User: How does a small binder grip a mostly helical surface where leucines, valine and phenylalanines lie among acidic side chains? It has to cover greasy groups without stranding the charges beside them. The target is a response regulator from Leptolyngbya sp. PL-A3, possibly just one domain of it.

Target sequence: MPDSVYRILVVDDVLDNSFLLQTVLQAEGYEVECADNGQLALKKAELFSPHLILLDLMMPGMNGDEVVWKMQDSPNVSAIPIFLVTAYGESESIQSVEAHVEEIIHKPIDFENLLLRIKNLLVNKEIF

Starting binder: LLEEFRRFVERERGRYSPEFDNFFDYLFGKLDAIEADPDLSDAEVEEKIREIYELLEEFLDHFQPR

Here is the predicted structure of the unmutated complex.
Amino acid sequence: MPDSVYRILVVDDVLDNSFLLQTVLQAEGYEVECADNGQLALKKAELFSPHLILLDLMMPGMNGDEVVWKMQDSPNVSAIPIFLVTAYGESESIQSVEAHVEEIIHKPIDFENLLLRIKNLLVNKEIF
Amino acid sequence: LLEEFRRFVERERGRYSPEFDNFFDYLFGKLDAIEADPDLSDAEVEEKIREIYELLEEFLDHFQPR
């Protein structure tokens, strides 16, 4: 019996960004956790077992591309799909990891488009 | 209630980052869908609009204009 609350981990070092994503996603019925750095993201990916990770590319310390690689090396989390969130002009950083992420989401985030992509990944594909 | 929401957002547009303008567009999309839904009663419409105002209030309580 599915009790079908999908879990989303939001990784962004800018608190205002993660609050806004959390607000929108929670309003749509998702369970949301946030991480403000890559090391915490890796820990929460294992403990929270999200169905999807929204990962900001440019973070101080551990960039999003390093987070992608470390998750690939972790068998407990390597299967979790990742949407990589990036600004235009970050194409060099994207190239190393784009084969390992599910979608690339460009800033400024179009929330309606994001929600459709999430639904297509988590809800609609599972139905058919 | 709806016209006050639209006037408020129009005054606030451009005072925040572009993600905030996209958030306002998301809220307008929800309002448009509620008003267009023939299956909702008047009471259900009012309840859903109030939920959208609560989202806006959370946003404004958290964020500062530029």

Expert: The starting binder meets that surface with its second and third helices and nearby loops. Every structure and effect on binding described here is computed, with no experiment behind it. Mutations are always in the binder, and each variant is compared with the parent sequence, the best one up to that point.

User: Binder E19 sits in a loop against target P108. What does E19->S do?

Expert: Predicted binding is much stronger, and this becomes the parent sequence. The serine has no lasting target contact. Binder P18 also leaves P108, while binder L55 reaches target T23. A shorter, neutral side chain may let the binder settle differently, though the contacts hardly explain so large a gain.

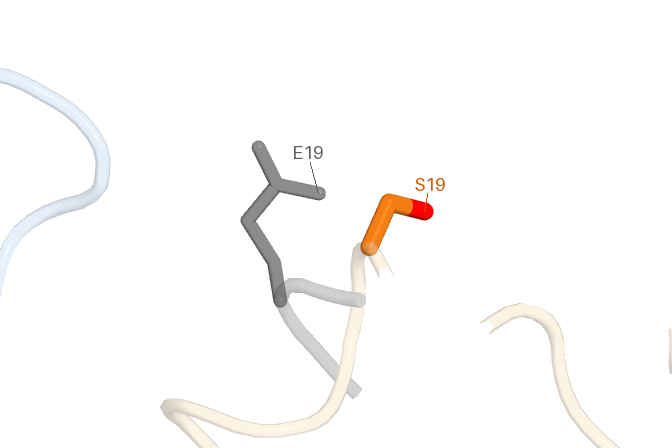
E19->S, with the old binder overlaid on the new pose and no target residue near enough to draw; close-ups show old side chains in gray, new ones in orange and target residues in blue. In every panel, a dashed line is a polar contact in that particular model; the text follows the consensus of the predictions, so the two can differ.

User: H62, in helix 3, hydrogen-bonds to target D16 and rests on target F19. What about H62->Y?

Expert: It comes out far behind in the prediction. Tyrosine keeps both interactions and also presses against D16, but binder L55 loses target T23, and the binder gains contacts at target P108 and I109. The larger ring may shift the fit.

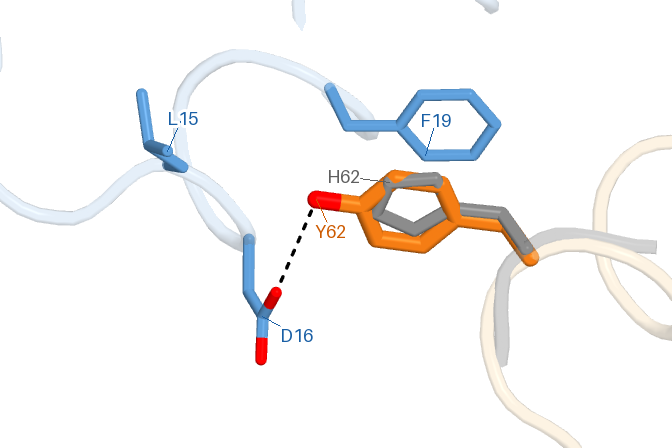
H62->Y with target L15, D16 and F19.

User: D25, in helix 2, only grazes target E112. And D25->R?

Expert: Predicted binding is essentially unchanged, so the parent sequence stays. Arginine also just brushes E112, probably too loosely for the opposite charge to matter.

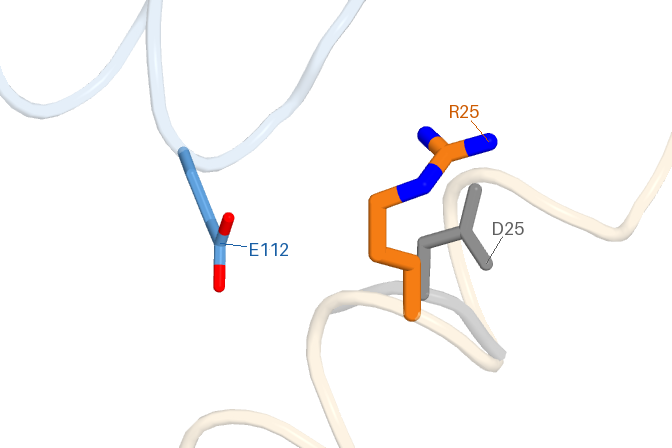
D25->R with target E112.

User: E46, in helix 3, makes no persistent contact with the target. How does E46->R fare?

Expert: It comes out about level in the prediction and is not kept. Arginine is likewise out of contact, which probably explains why the charge reversal does little.

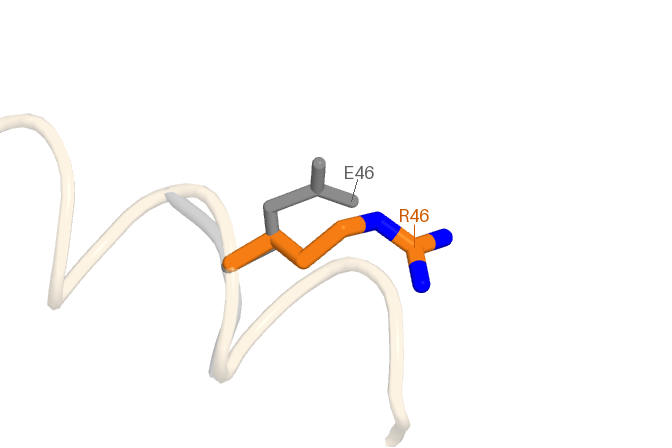
E46->R, with no target residue close enough to show.

User: Take Y26->H + K30->Y + H62->F. In helix 2, Y26 lies against target V24, E28, F111 and L115 and hydrogen-bonds to E28, while K30 forms a salt bridge with E28. H62 bonds to target D16.

Expert: Predicted binding is far weaker, and the binder cannot be placed reliably. The mutations alter the partners of both target acids at once, a plausible cause, but none can be blamed individually.

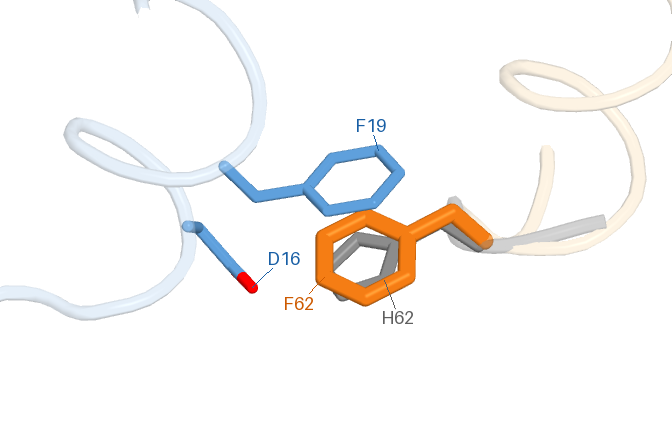
H62->F with target D16 and F19, the variant overlaid on the parent's pose.

User: What of F20->L + Y26->R + F63->L? Binder loop residue F20 skims target L20, Y26 covers the patch around target V24, and loop residue F63 touches target D16, F19 and L20.

Expert: This variant falls far behind in the prediction, with no trustworthy pose. Losing these aromatic rings together may leave too little to cover the hydrophobic surface.

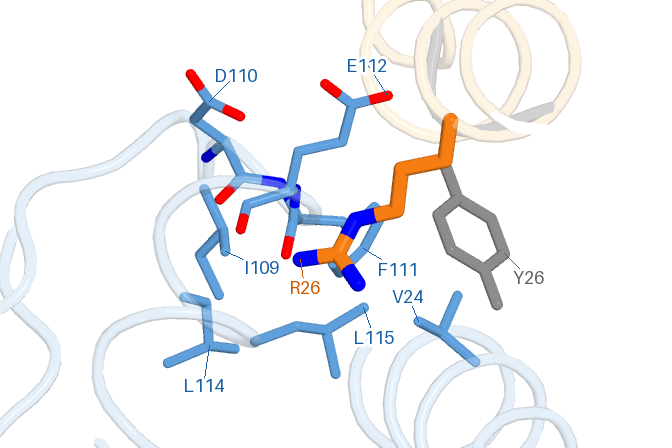
Y26->R near target V24, F111 and L115, the variant overlaid on the parent's pose.

User: F23, in helix 2, sits on target L20 and V24. How about F20->Y + F23->I + H62->T, which also changes the light contact with target L20 and the bond to target D16?

Expert: Predicted binding is much weaker, and the placement is uncertain. Isoleucine and threonine are shorter and branch near the backbone, so they may not reach where the rings did.

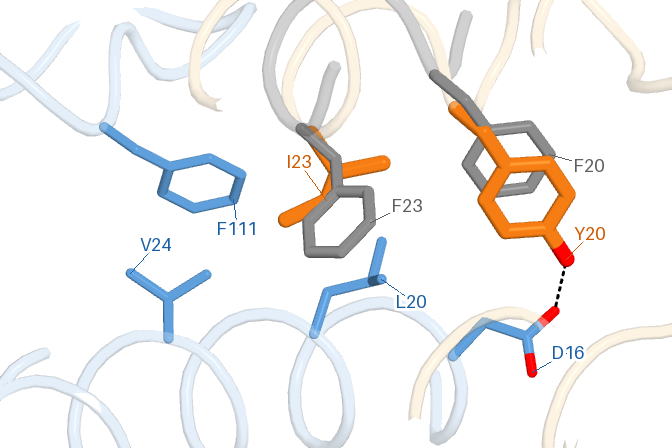
F23->I and F20->Y with target D16, L20, V24 and F111.

User: N22, in helix 2, hydrogen-bonds to the backbone of target I109 and leans on F111. What happens with N22->E + D25->E + F63->Y, given D25 near target E112 and F63 over target D16, F19 and L20?

Expert: The variant lands far behind in the prediction. Binder E22 touches I109 and F111 but loses the hydrogen bond and approaches the like charge of target D110. Binder E25 still grazes E112, and Y63 keeps the old contacts while bonding to the backbone of target D16 and L20. Position 22 is a reasonable suspect, though it is not isolated here.

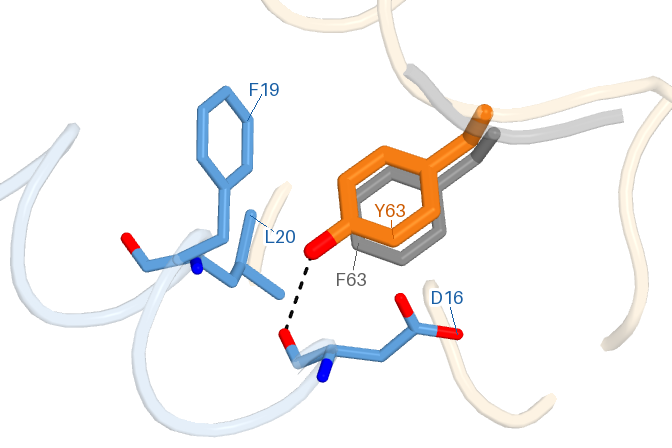
F63->Y with target D16, F19 and L20.

User: E58, in helix 3, lightly touches target F19 and T23. Consider F23->L + E58->A + F63->N, where both phenylalanines contact target L20.

Expert: Predicted binding is far weaker, and no dependable pose emerges. All the replacements are smaller and asparagine is polar, so poorer burial of target L20 is a possible reason.

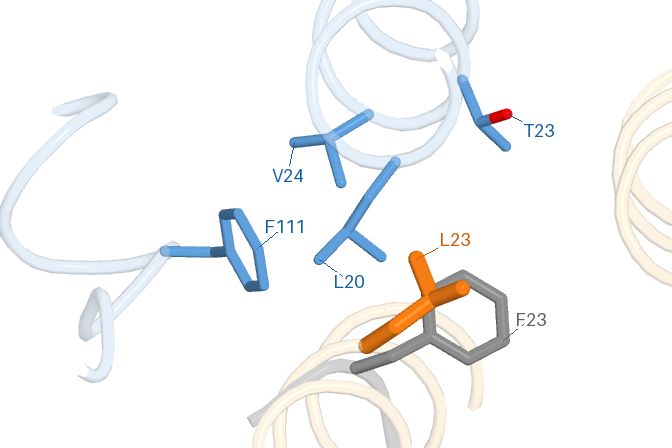
F23->L with target L20, T23, V24 and F111.

User: And F20->L + N22->Q + K30->S? The original residues skim target L20, bond to the target I109 backbone and pair with target E28, respectively.

Expert: It trails by a wide margin in the prediction, with no reliable placement. Serine cannot form the salt bridge, and glutamine's extra length may misplace its amide, but the effects cannot be separated.

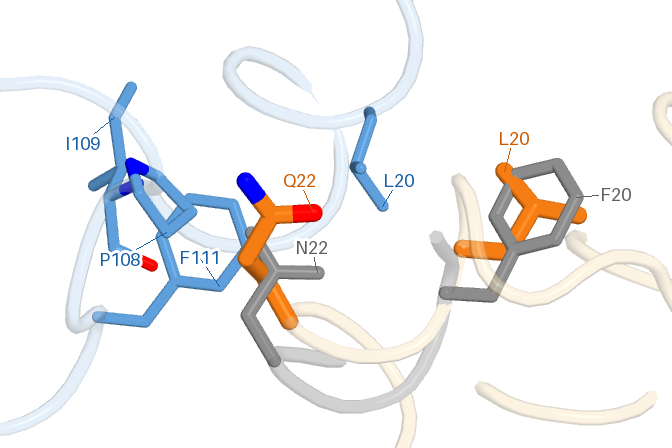
N22->Q and F20->L with target L20, P108, I109 and F111.

User: What does N22->M do alone, at the residue that bonds to target I109 and touches F111?

Expert: Predicted binding is much weaker. Methionine lies against target P108 and I109, but its side chain cannot donate the hydrogen bond. Binder Y26 also loses its packing against target E28, and H62 its bond to target D16, suggesting that asparagine helps align the whole interface.

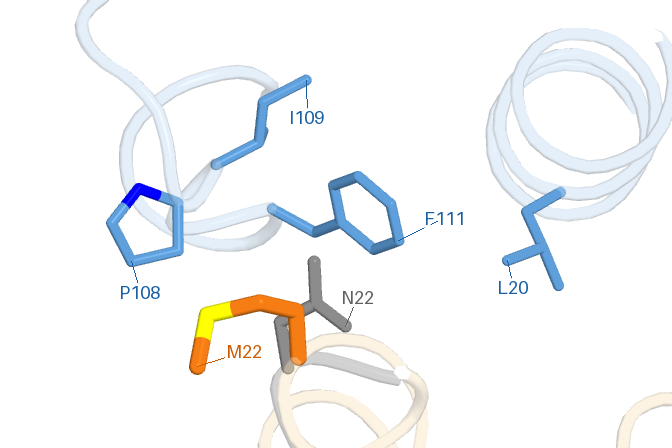
N22->M with target L20, P108, I109 and F111.

User: How about N22->D + F23->E + E58->R? N22 holds target I109, F23 covers target L20 and V24, and E58 brushes target F19 and T23.

Expert: That comes out far behind in the prediction, and the pose is unresolved. Aspartate lacks asparagine's donor group, and glutamate would bring a charge onto a greasy patch. Either could hide whatever the arginine does.

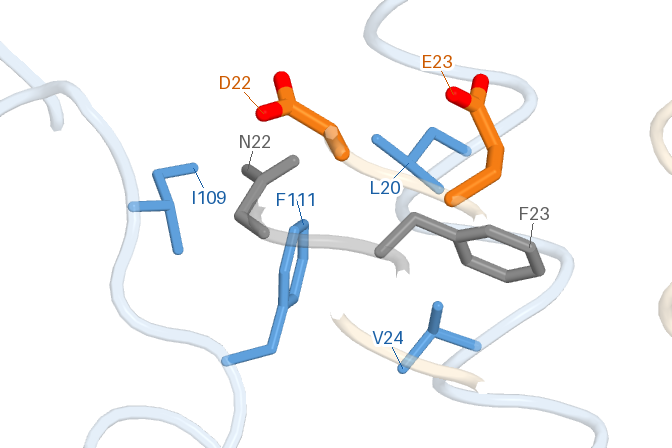
F23->E and N22->D with target L20, V24, I109 and F111.

User: What about D25->R + E58->R + H62->Y? D25 grazes target E112, E58 grazes target F19 and T23, and H62 engages target D16 and F19.

Expert: Predicted binding is stronger, and all three mutations enter the parent sequence. Binder R58 lies along target T23 and hydrogen-bonds to Q26, Y62 bonds to D16 and touches F19, and R25 stays marginal. Alone, D25->R is neutral and H62->Y much worse, so R58 may supply the gain or help accommodate the tyrosine. No variant tests it by itself.

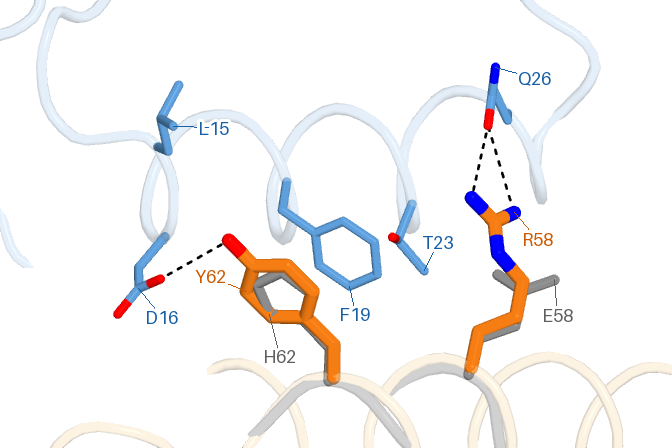
H62->Y and E58->R with target L15, D16, F19, T23 and Q26.

User: Consider N22->K + Y26->L + F63->Y. These residues engage target I109 and F111, the patch around target V24 and E28, and target D16, F19 and L20, respectively.

Expert: Predicted binding is far weaker, with no convincing pose. Leucine cannot hydrogen-bond to E28, and lysine may be too long for the backbone bond, though neither explanation is tested separately.

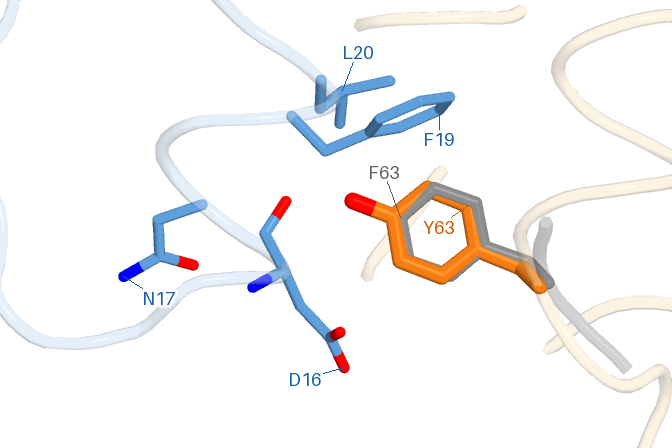
F63->Y with target D16, N17, F19 and L20, the variant overlaid on the parent's pose.

User: K30 forms the salt bridge with target E28. What does K30->E do?

Expert: It drops far behind in the prediction. The binder adopts a different pose, in which the glutamate has no steady partner on the target. Turning attraction into repulsion probably disfavors the original arrangement.

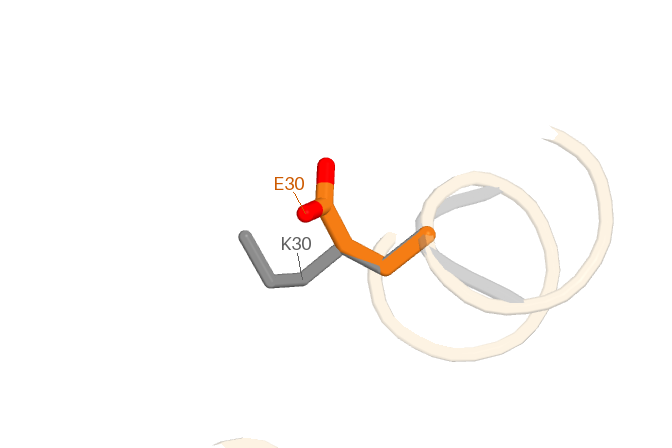
K30->E, with the old binder overlaid on the new pose and no target residue in drawing range.

User: And N22->W, in place of the amide that bonds to target I109 beside F111?

Expert: Predicted binding is much weaker. Tryptophan touches target L20 and F111, but the backbone bond is gone and binder Y26 loses F111. As with methionine, hydrophobic bulk seems a poor substitute for a well-placed hydrogen bond.

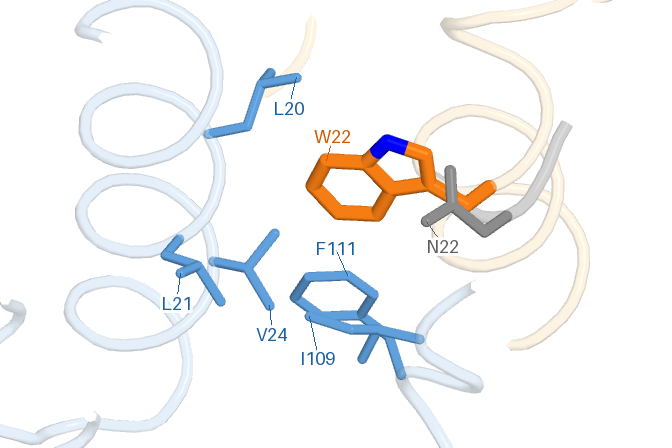
N22->W with target L20, L21, V24, I109 and F111.

User: F59, in helix 3, rests on target L20. How does F59->M fare?

Expert: It comes out far behind in the prediction. Methionine contacts target F19 instead, while binder P18 gains target P108 and F23 gains target F111. Those additions apparently do not make up for a flat ring over L20.

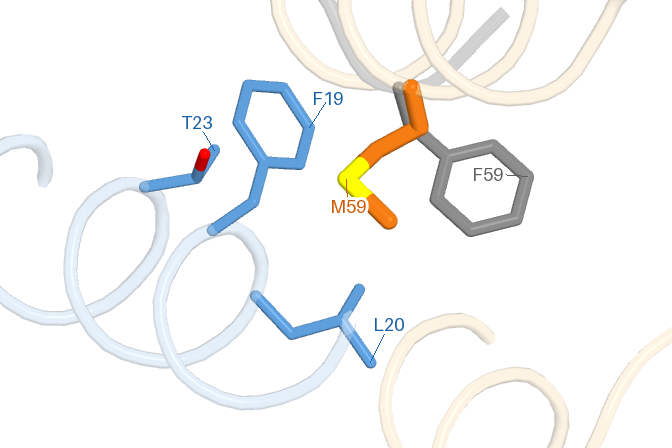
F59->M with target F19, L20 and T23.

User: L55, also in helix 3, touches target T23 and A27. What about L55->T?

Expert: It comes out ahead in the prediction and joins the parent sequence. Threonine keeps only the contact with A27. A smaller side chain may leave more room at T23, where binder R58 also sits, but the contacts do not establish why it helps.

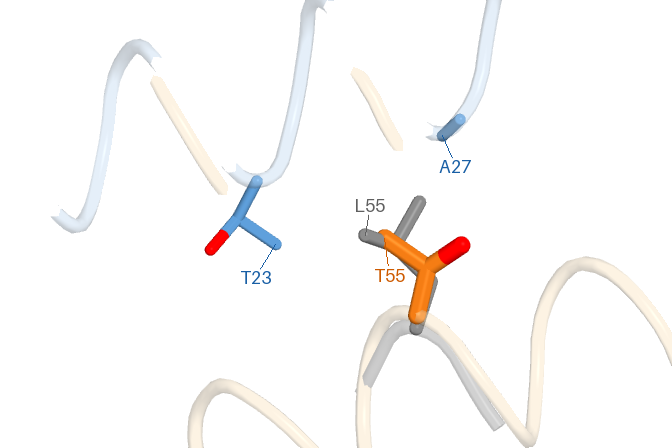
L55->T with target T23 and A27.

User: F63 lies over target D16, F19 and L20. And F63->W?

Expert: Predicted binding is far weaker. Tryptophan retains only D16, and binder F20 loses target L20 too. The larger ring probably cannot sit where phenylalanine does.

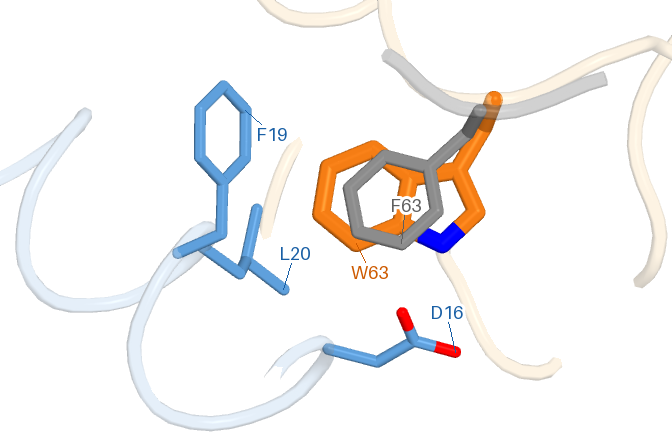
F63->W with target D16, F19 and L20.

User: Which design is best overall?

Expert: The one carrying E19->S + D25->R + L55->T + E58->R + H62->Y. Its predicted binding is much stronger than the starting binder's, and its interface is modelled with confidence.

Its sequence is: LLEEFRRFVERERGRYSPSFDNFFRYLFGKLDAIEADPDLSDAEVEEKIREIYETLERFLDYFQPR

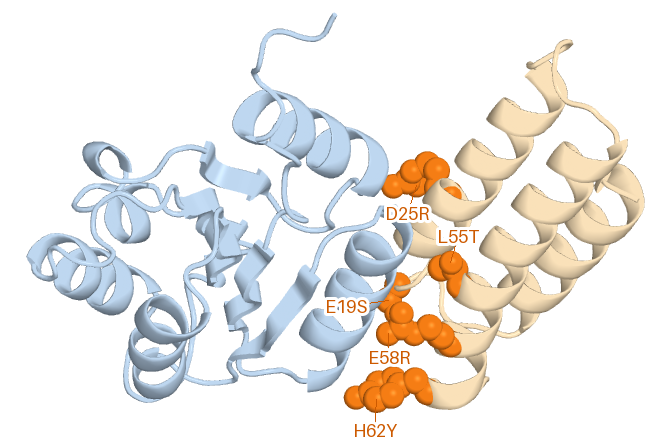
The final complex, with the target in pale blue, the binder in pale orange and side chains that differ from the start as orange spheres.

User: So what does this target want from a binder?

Expert: The predictions favor aromatic cover for its hydrophobic center, with well-matched polar groups around it. Binder F20, F23, F59 and F63 gather on target L20, while Y26 spans target V24, F111 and L115. Single mutations support phenylalanine at 59 and 63; positions 20, 23 and 26 change only in combinations, so their evidence is less direct.

Around that center, they favor asparagine at 22 for the target I109 backbone and a positive charge at 30 for target E28. Arginine at 58, reaching target Q26, and tyrosine at 62, bonding to target D16, are supported only as a pair alongside R25. The smaller, polar serine at 19 and threonine at 55 are preferred, while charge reversal at 25 or 46 alone does little.

They argue against an acid facing target E28, hydrophobic bulk at 22, a larger ring at 63, and removing several aromatic contacts at once.